The target is a DUF982 domain-containing protein from Rhizobiaceae. Its site is mostly a helical surface, where a tryptophan and several leucines lie among charged side chains, with further contacts from the N-terminus and a loop. The binder is a 79-residue helical minibinder.

Target sequence: MNDKRFPTPVRVILKQSQENIIASAWDAVEFLRRWPGKRGIAYRRALQHCLDALDGIRSPKKAWASFIAAMKEEGLLA

Starting binder: SEEERKERVERVVARLKESAIKELKRLAERGELRIEAVEELAREMAREVLREFSDPEEIKEALREITVFLLRVELKVEQ

This is the structural model for those sequences.
Amino acid sequence: MNDKRFPTPVRVILKQSQENIIASAWDAVEFLRRWPGKRGIAYRRALQHCLDALDGIRSPKKAWASFIAAMKEEGLLA
Amino acid sequence: SEEERKERVERVVARLKESAIKELKRLAERGELRIEAVEELAREMAREVLREFSDPEEIKEALREITVFLLRVELKVEQ
């Protein structure tokens, strides 16, 4: 099972400092599935790009960039 | 063998996806394709995975493949 590693892990902080390390497209998908916040355009793009990476039709680097953008929009980057 | 495990998982998942696609098309034609229907289908597919496999690694692989498939469906439904 290939998780499609990100170029660098992404540190995200949920609700009052619980830190999660997102190191792959699969990690990102699992995080996004449990997303309690608003599922806007950046969320949807990040999820789609991570799923594409898992299917081998988009680079993990593109999924990583889209995931970071979604996390920045929600103010979750550590 | 690991190759045999991968083939068993692939075969079962392909069959489940094909069946799910037919049901999704039927729901769409009836105007009933909503998130709740996809979630119900997800539960049904998970039950089939647990019925088909007892090996934890096969279950894990199959559920991952099903999850990816269903999340793509949910993205389309939410548009």

All structures and binding effects here are computed, and it would take experiments to confirm them.

The starting binder engages the target through helix 3. Binder K60 and R64 meet the target's N-terminus, while T67, V68 and L71 cover a patch formed by target W26, R33 and L51. Farther along, binder R72 pairs with two target aspartates, and L75 and E78 reach target R44. Each mutant is made from, and compared with, the best design so far, which I call the baseline.

The R64L mutant's predicted affinity sinks far below the baseline. The arginine forms a salt bridge with target D3, hydrogen-bonds to the backbone of N2, and rests against M1 and W26. Leucine keeps only W26, which suggests that hydrophobic contact cannot replace the polar links to the N-terminus.

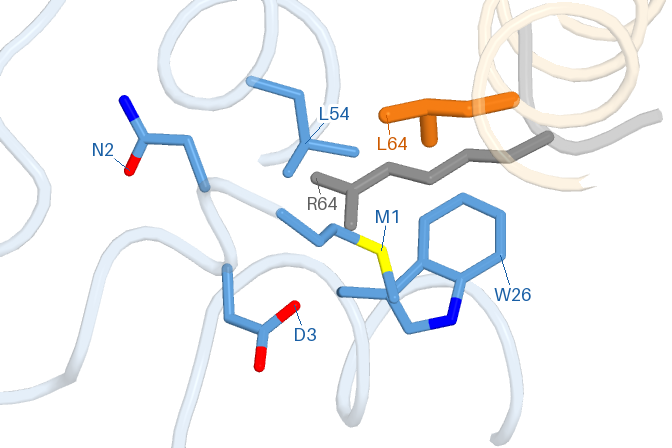
R64L near target M1, N2, D3, W26 and L54, with the old side chain in gray, the new one in orange and target residues in blue. Only one of the repeated predictions is pictured each time, with dashes for its possible hydrogen bonds; the text counts only contacts that most of the models share.

The computed affinity conferred by L71W/E78W trails that of the baseline. Binder W71 keeps the leucine's contacts with target R33 and L51 and adds W26, V29, E30 and L54. Binder W78 trades a salt bridge to target R44 for packing against R33, R39 and L47. Neighbors shift as well: binder E74 gains a salt bridge to target R33, but T67 leaves that residue and V68 moves from target L51 to L54. The extra bulk may disturb the fit, though neither swap can be blamed alone.

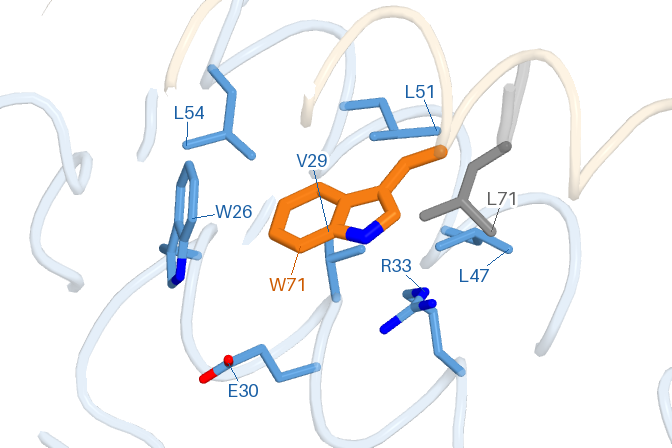
L71W among target W26, V29, E30, R33, L47, L51 and L54.

In the modelled complex, R72I is a strongly affinity-reducing change. Binder R72 bridges to target D52 and D55, lies against L51 and hydrogen-bonds to its backbone. With isoleucine, the binder has no reliably predicted placement. A short nonpolar side chain presumably has little to offer the two carboxylates.

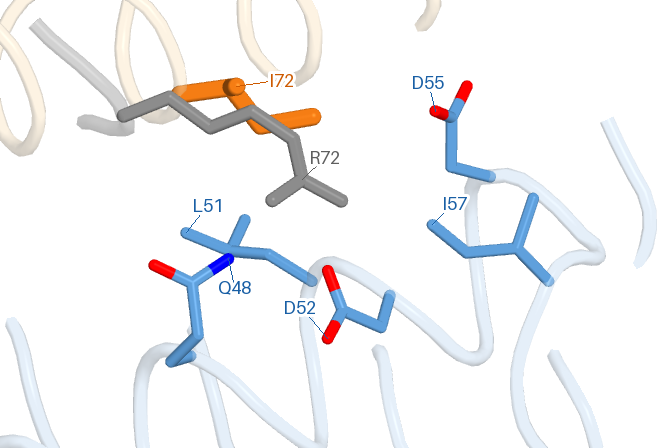
R72I with target Q48, L51, D52, D55 and I57.

For binding to the target, R64G/L75E is predicted to be highly detrimental. Glycine removes the side chain that reaches target D3 and W26, and it tends to destabilize helices. Glutamate puts a charge where binder L75 nestles against target R44, L47 and Q48. The resulting pose is uncertain, and either swap could be responsible.

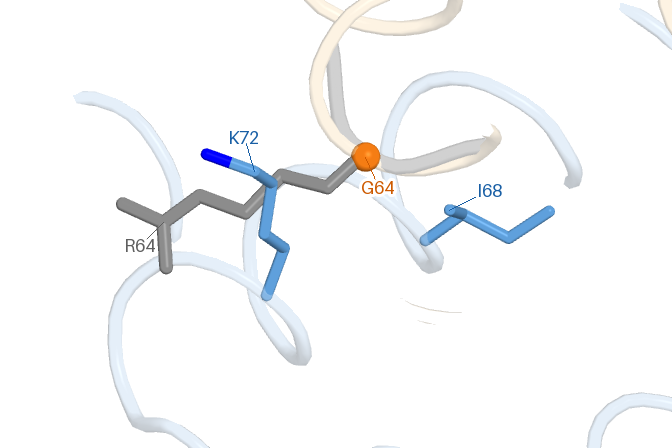
R64G, with the old binder overlaid on the new pose and target I68 and K72 drawn.

Bottom line on R64K: improved predicted binding, so this becomes the baseline. Lysine keeps the salt bridge to target D3 and the packing against W26, while giving up M1 and N2. Binder E61 picks up a hydrogen bond to the backbone of target M1. A positive charge on a long aliphatic stem seems to be what matters, and the slimmer lysine may let the N-terminus settle against E61.

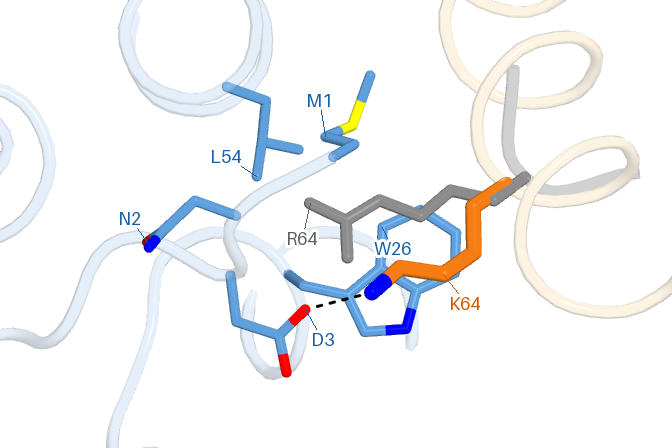
R64K beside target M1, N2, D3, W26 and L54.

The K64T mutant's affinity is expected to fall well below the new baseline. Threonine is uncharged and probably too short to serve target D3 and W26 as lysine does. No dependable pose emerges, so its contacts cannot be read.

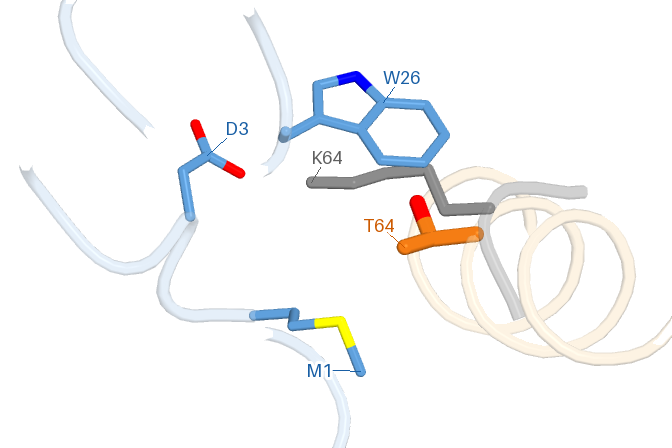
K64T with target M1, D3 and W26.

The predicted affinity with T67E lags far behind that of the baseline. Binder T67 sits against target W26 and R33, and the glutamate mutant cannot be placed with confidence. An acid near R33 might look attractive, but a longer, charged side chain may be hard to accommodate beside the tryptophan ring.

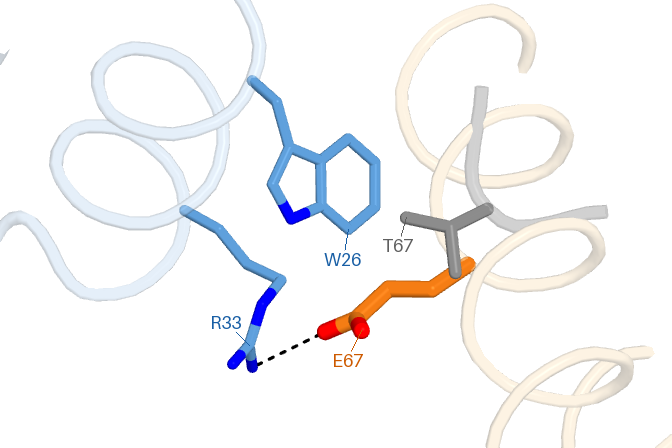
T67E next to target W26 and R33.

For the complex, L75R is computed to be a severely affinity-reducing swap. The leucine contacts target R44, L47 and Q48, whereas arginine leaves the binding mode unresolved. It plausibly spoils a nonpolar fit while bringing a second positive charge close to target R44.

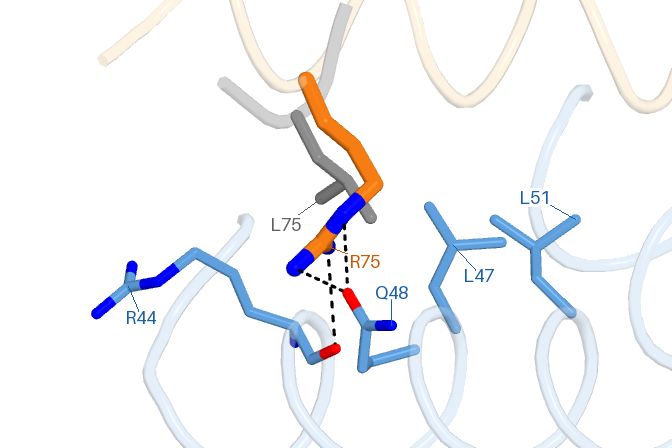
L75R with target R44, L47, Q48 and L51.

For predicted binding, E61Q is about neutral, and the baseline keeps E61. Both side chains hydrogen-bond to the backbone of target M1, so that contact apparently needs no negative charge. Binder R72 gains some packing against target D52 without a clear benefit.

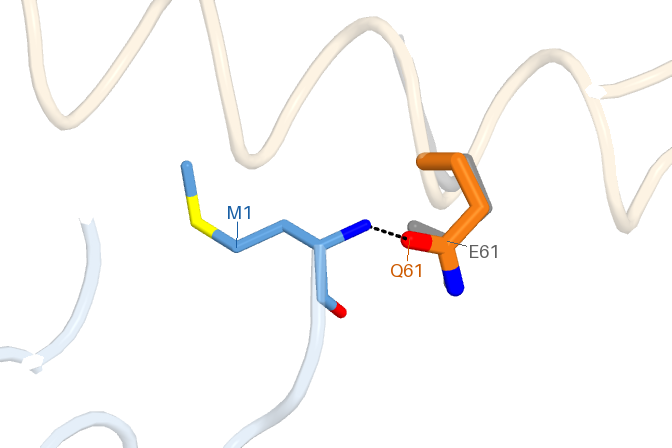
E61Q beside target M1.

Bottom line on K64N/E65Y: much poorer modelled binding. Asparagine still touches target W26 but loses the D3 salt bridge, and binder E61 loses its hydrogen bond to target M1. Tyrosine at binder position 65 leans on M1, as the glutamate does. The missing charge at 64 fits the earlier results there, although the tyrosine's share cannot be separated out.

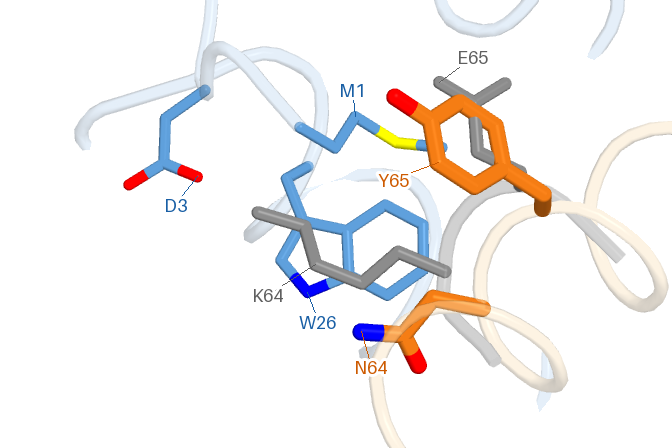
K64N/E65Y with target M1, D3 and W26.

Mutant L75F classifies as strongly affinity-reducing in the prediction. Phenylalanine retains packing with target R44 and Q48, but loses L47 and the hydrogen bond from the binder backbone to R44. Hydrophobicity alone seems insufficient here, and the flat ring probably fits less well than the branched leucine.

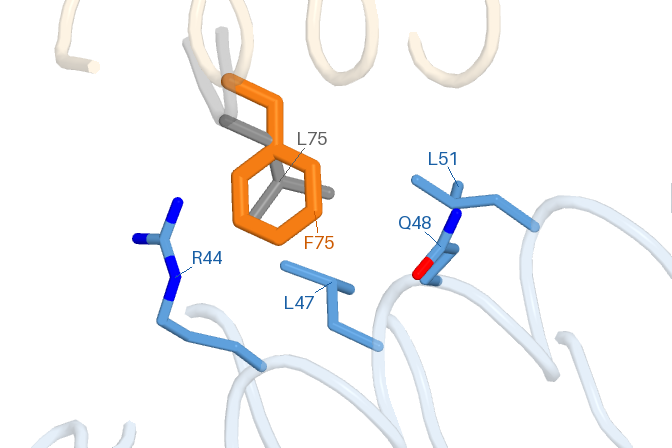
L75F among target R44, L47, Q48 and L51.

The L71F mutant's computed affinity drops far below the baseline. The ring keeps target R33 and L51 and adds V29 and L47, while binder E78 gains a salt bridge to target R39. One turn from the swap, however, binder L75 loses target Q48 and its backbone hydrogen bond to R44. My reading is that a larger residue at 71 gains local contacts at the expense of how the helix sits.

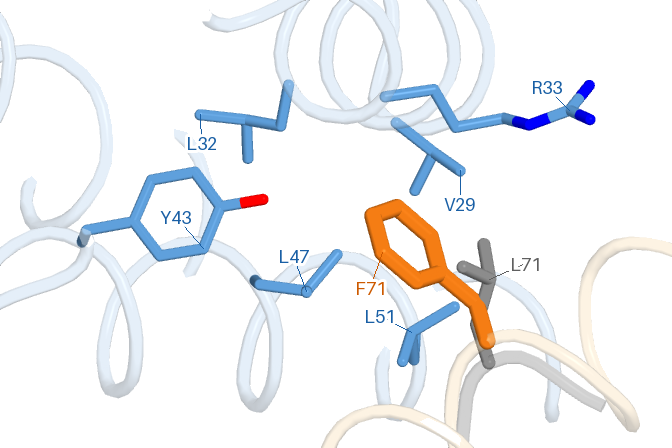
L71F with target V29, L32, R33, Y43, L47 and L51.

The predicted affinity conferred by L50R/E78L exceeds that of the baseline, and both swaps are carried forward with R64K. Going into this mutant, binder E78 only grazes target R44. Leucine packs against both R39 and R44, presumably using their aliphatic stems. Binder E74 gains a salt bridge to target R39, while L75 gives up its backbone hydrogen bond to R44. Position 50, on binder helix 2, has no stable target contact with either residue. The visible changes therefore cluster around 78, but no single mutant tells us which swap supplies the gain.

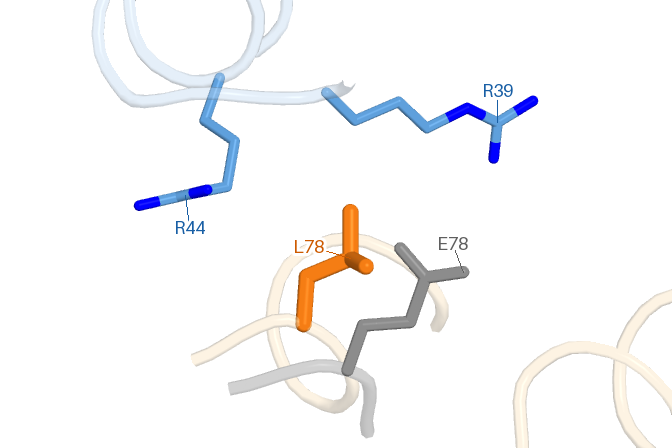
E78L beside target R39 and R44.

In the modelled complex, E48Q is a roughly affinity-neutral change and is not kept. This binder position lies on helix 2, and neither the acid nor the amide makes lasting contact with the target.

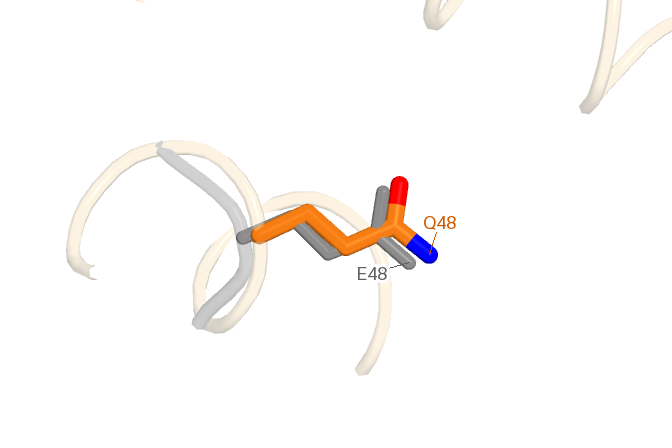
E48Q on the binder, with no target residue near enough to draw.

For binding, R11S/R72Y is predicted to be about neutral, so the baseline stands. Binder position 11, on helix 1, has no consistent target contact before or after. At 72, tyrosine replaces the salt bridges to target D52 and D55 with hydrogen bonds to both, and it preserves the packing and backbone hydrogen bond with L51. Set against R72I, this suggests that reach and hydrogen bonding matter more than charge, with the caveat that tyrosine is not tested alone.

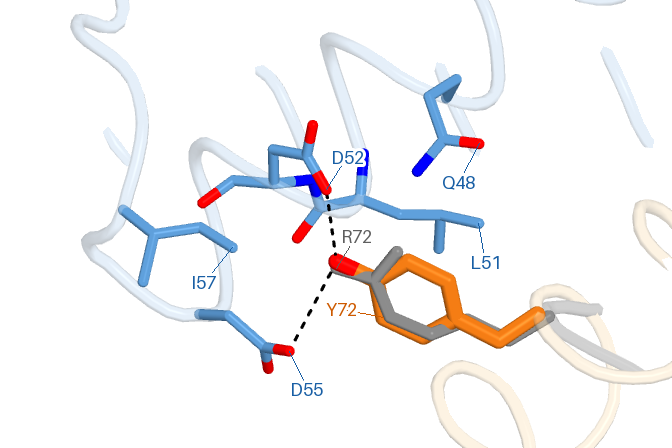
R72Y with target Q48, L51, D52, D55 and I57.

Bottom line on E58M: predicted binding is essentially unaffected, and the swap is dropped. Although position 58 is on binder helix 3, neither glutamate nor methionine engages the target steadily.

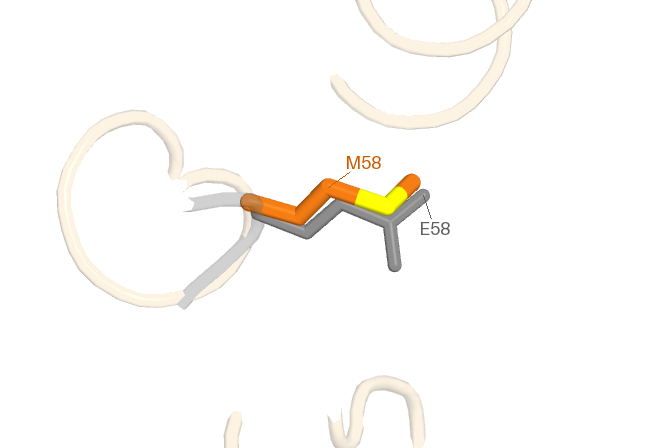
E58M on the binder, with no target residue within drawing range.

The best design overall is the starting binder plus L50R/R64K/E78L. It is predicted to bind better than the start, and its interface is modelled with confidence.

Final binder: SEEERKERVERVVARLKESAIKELKRLAERGELRIEAVEELAREMAREVRREFSDPEEIKEALKEITVFLLRVELKVLQ

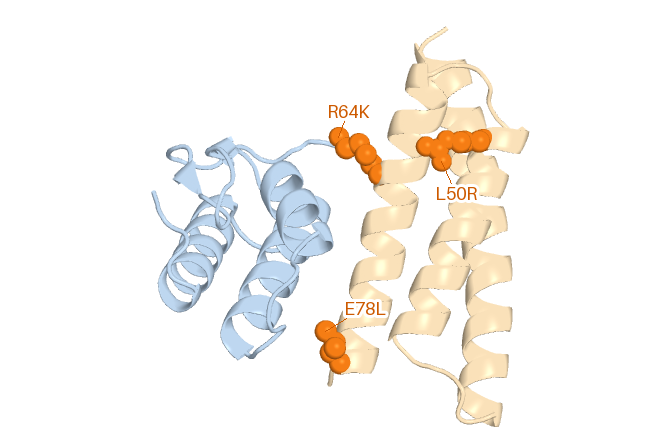
The whole final complex, with the target in pale blue, the binder in pale orange and side chains that differ from the start as orange spheres.

For this target, the predictions favor an interface carried by binder helix 3, with modestly sized packing residues and well-placed polar ones. Position 64 does best with a long cation that reaches target D3 and W26, lysine ahead of arginine. Position 72 suits a long hydrogen-bond donor facing target D52 and D55, either arginine or apparently tyrosine. The packing comes from binder T67, V68, L71 and L75, spread over target W26, R33, L47 and L51. At the edges, glutamate or glutamine at 61 meets the backbone of target M1, and the favored design, which also carries R50, sets L78 against target R39 and R44 with E74 pairing to R39.

The predictions argue against short or uncharged residues at 64, isoleucine at 72, glutamate at 67, charges at 75, and aromatic rings at 71 or 75, even when a ring touches more of the target.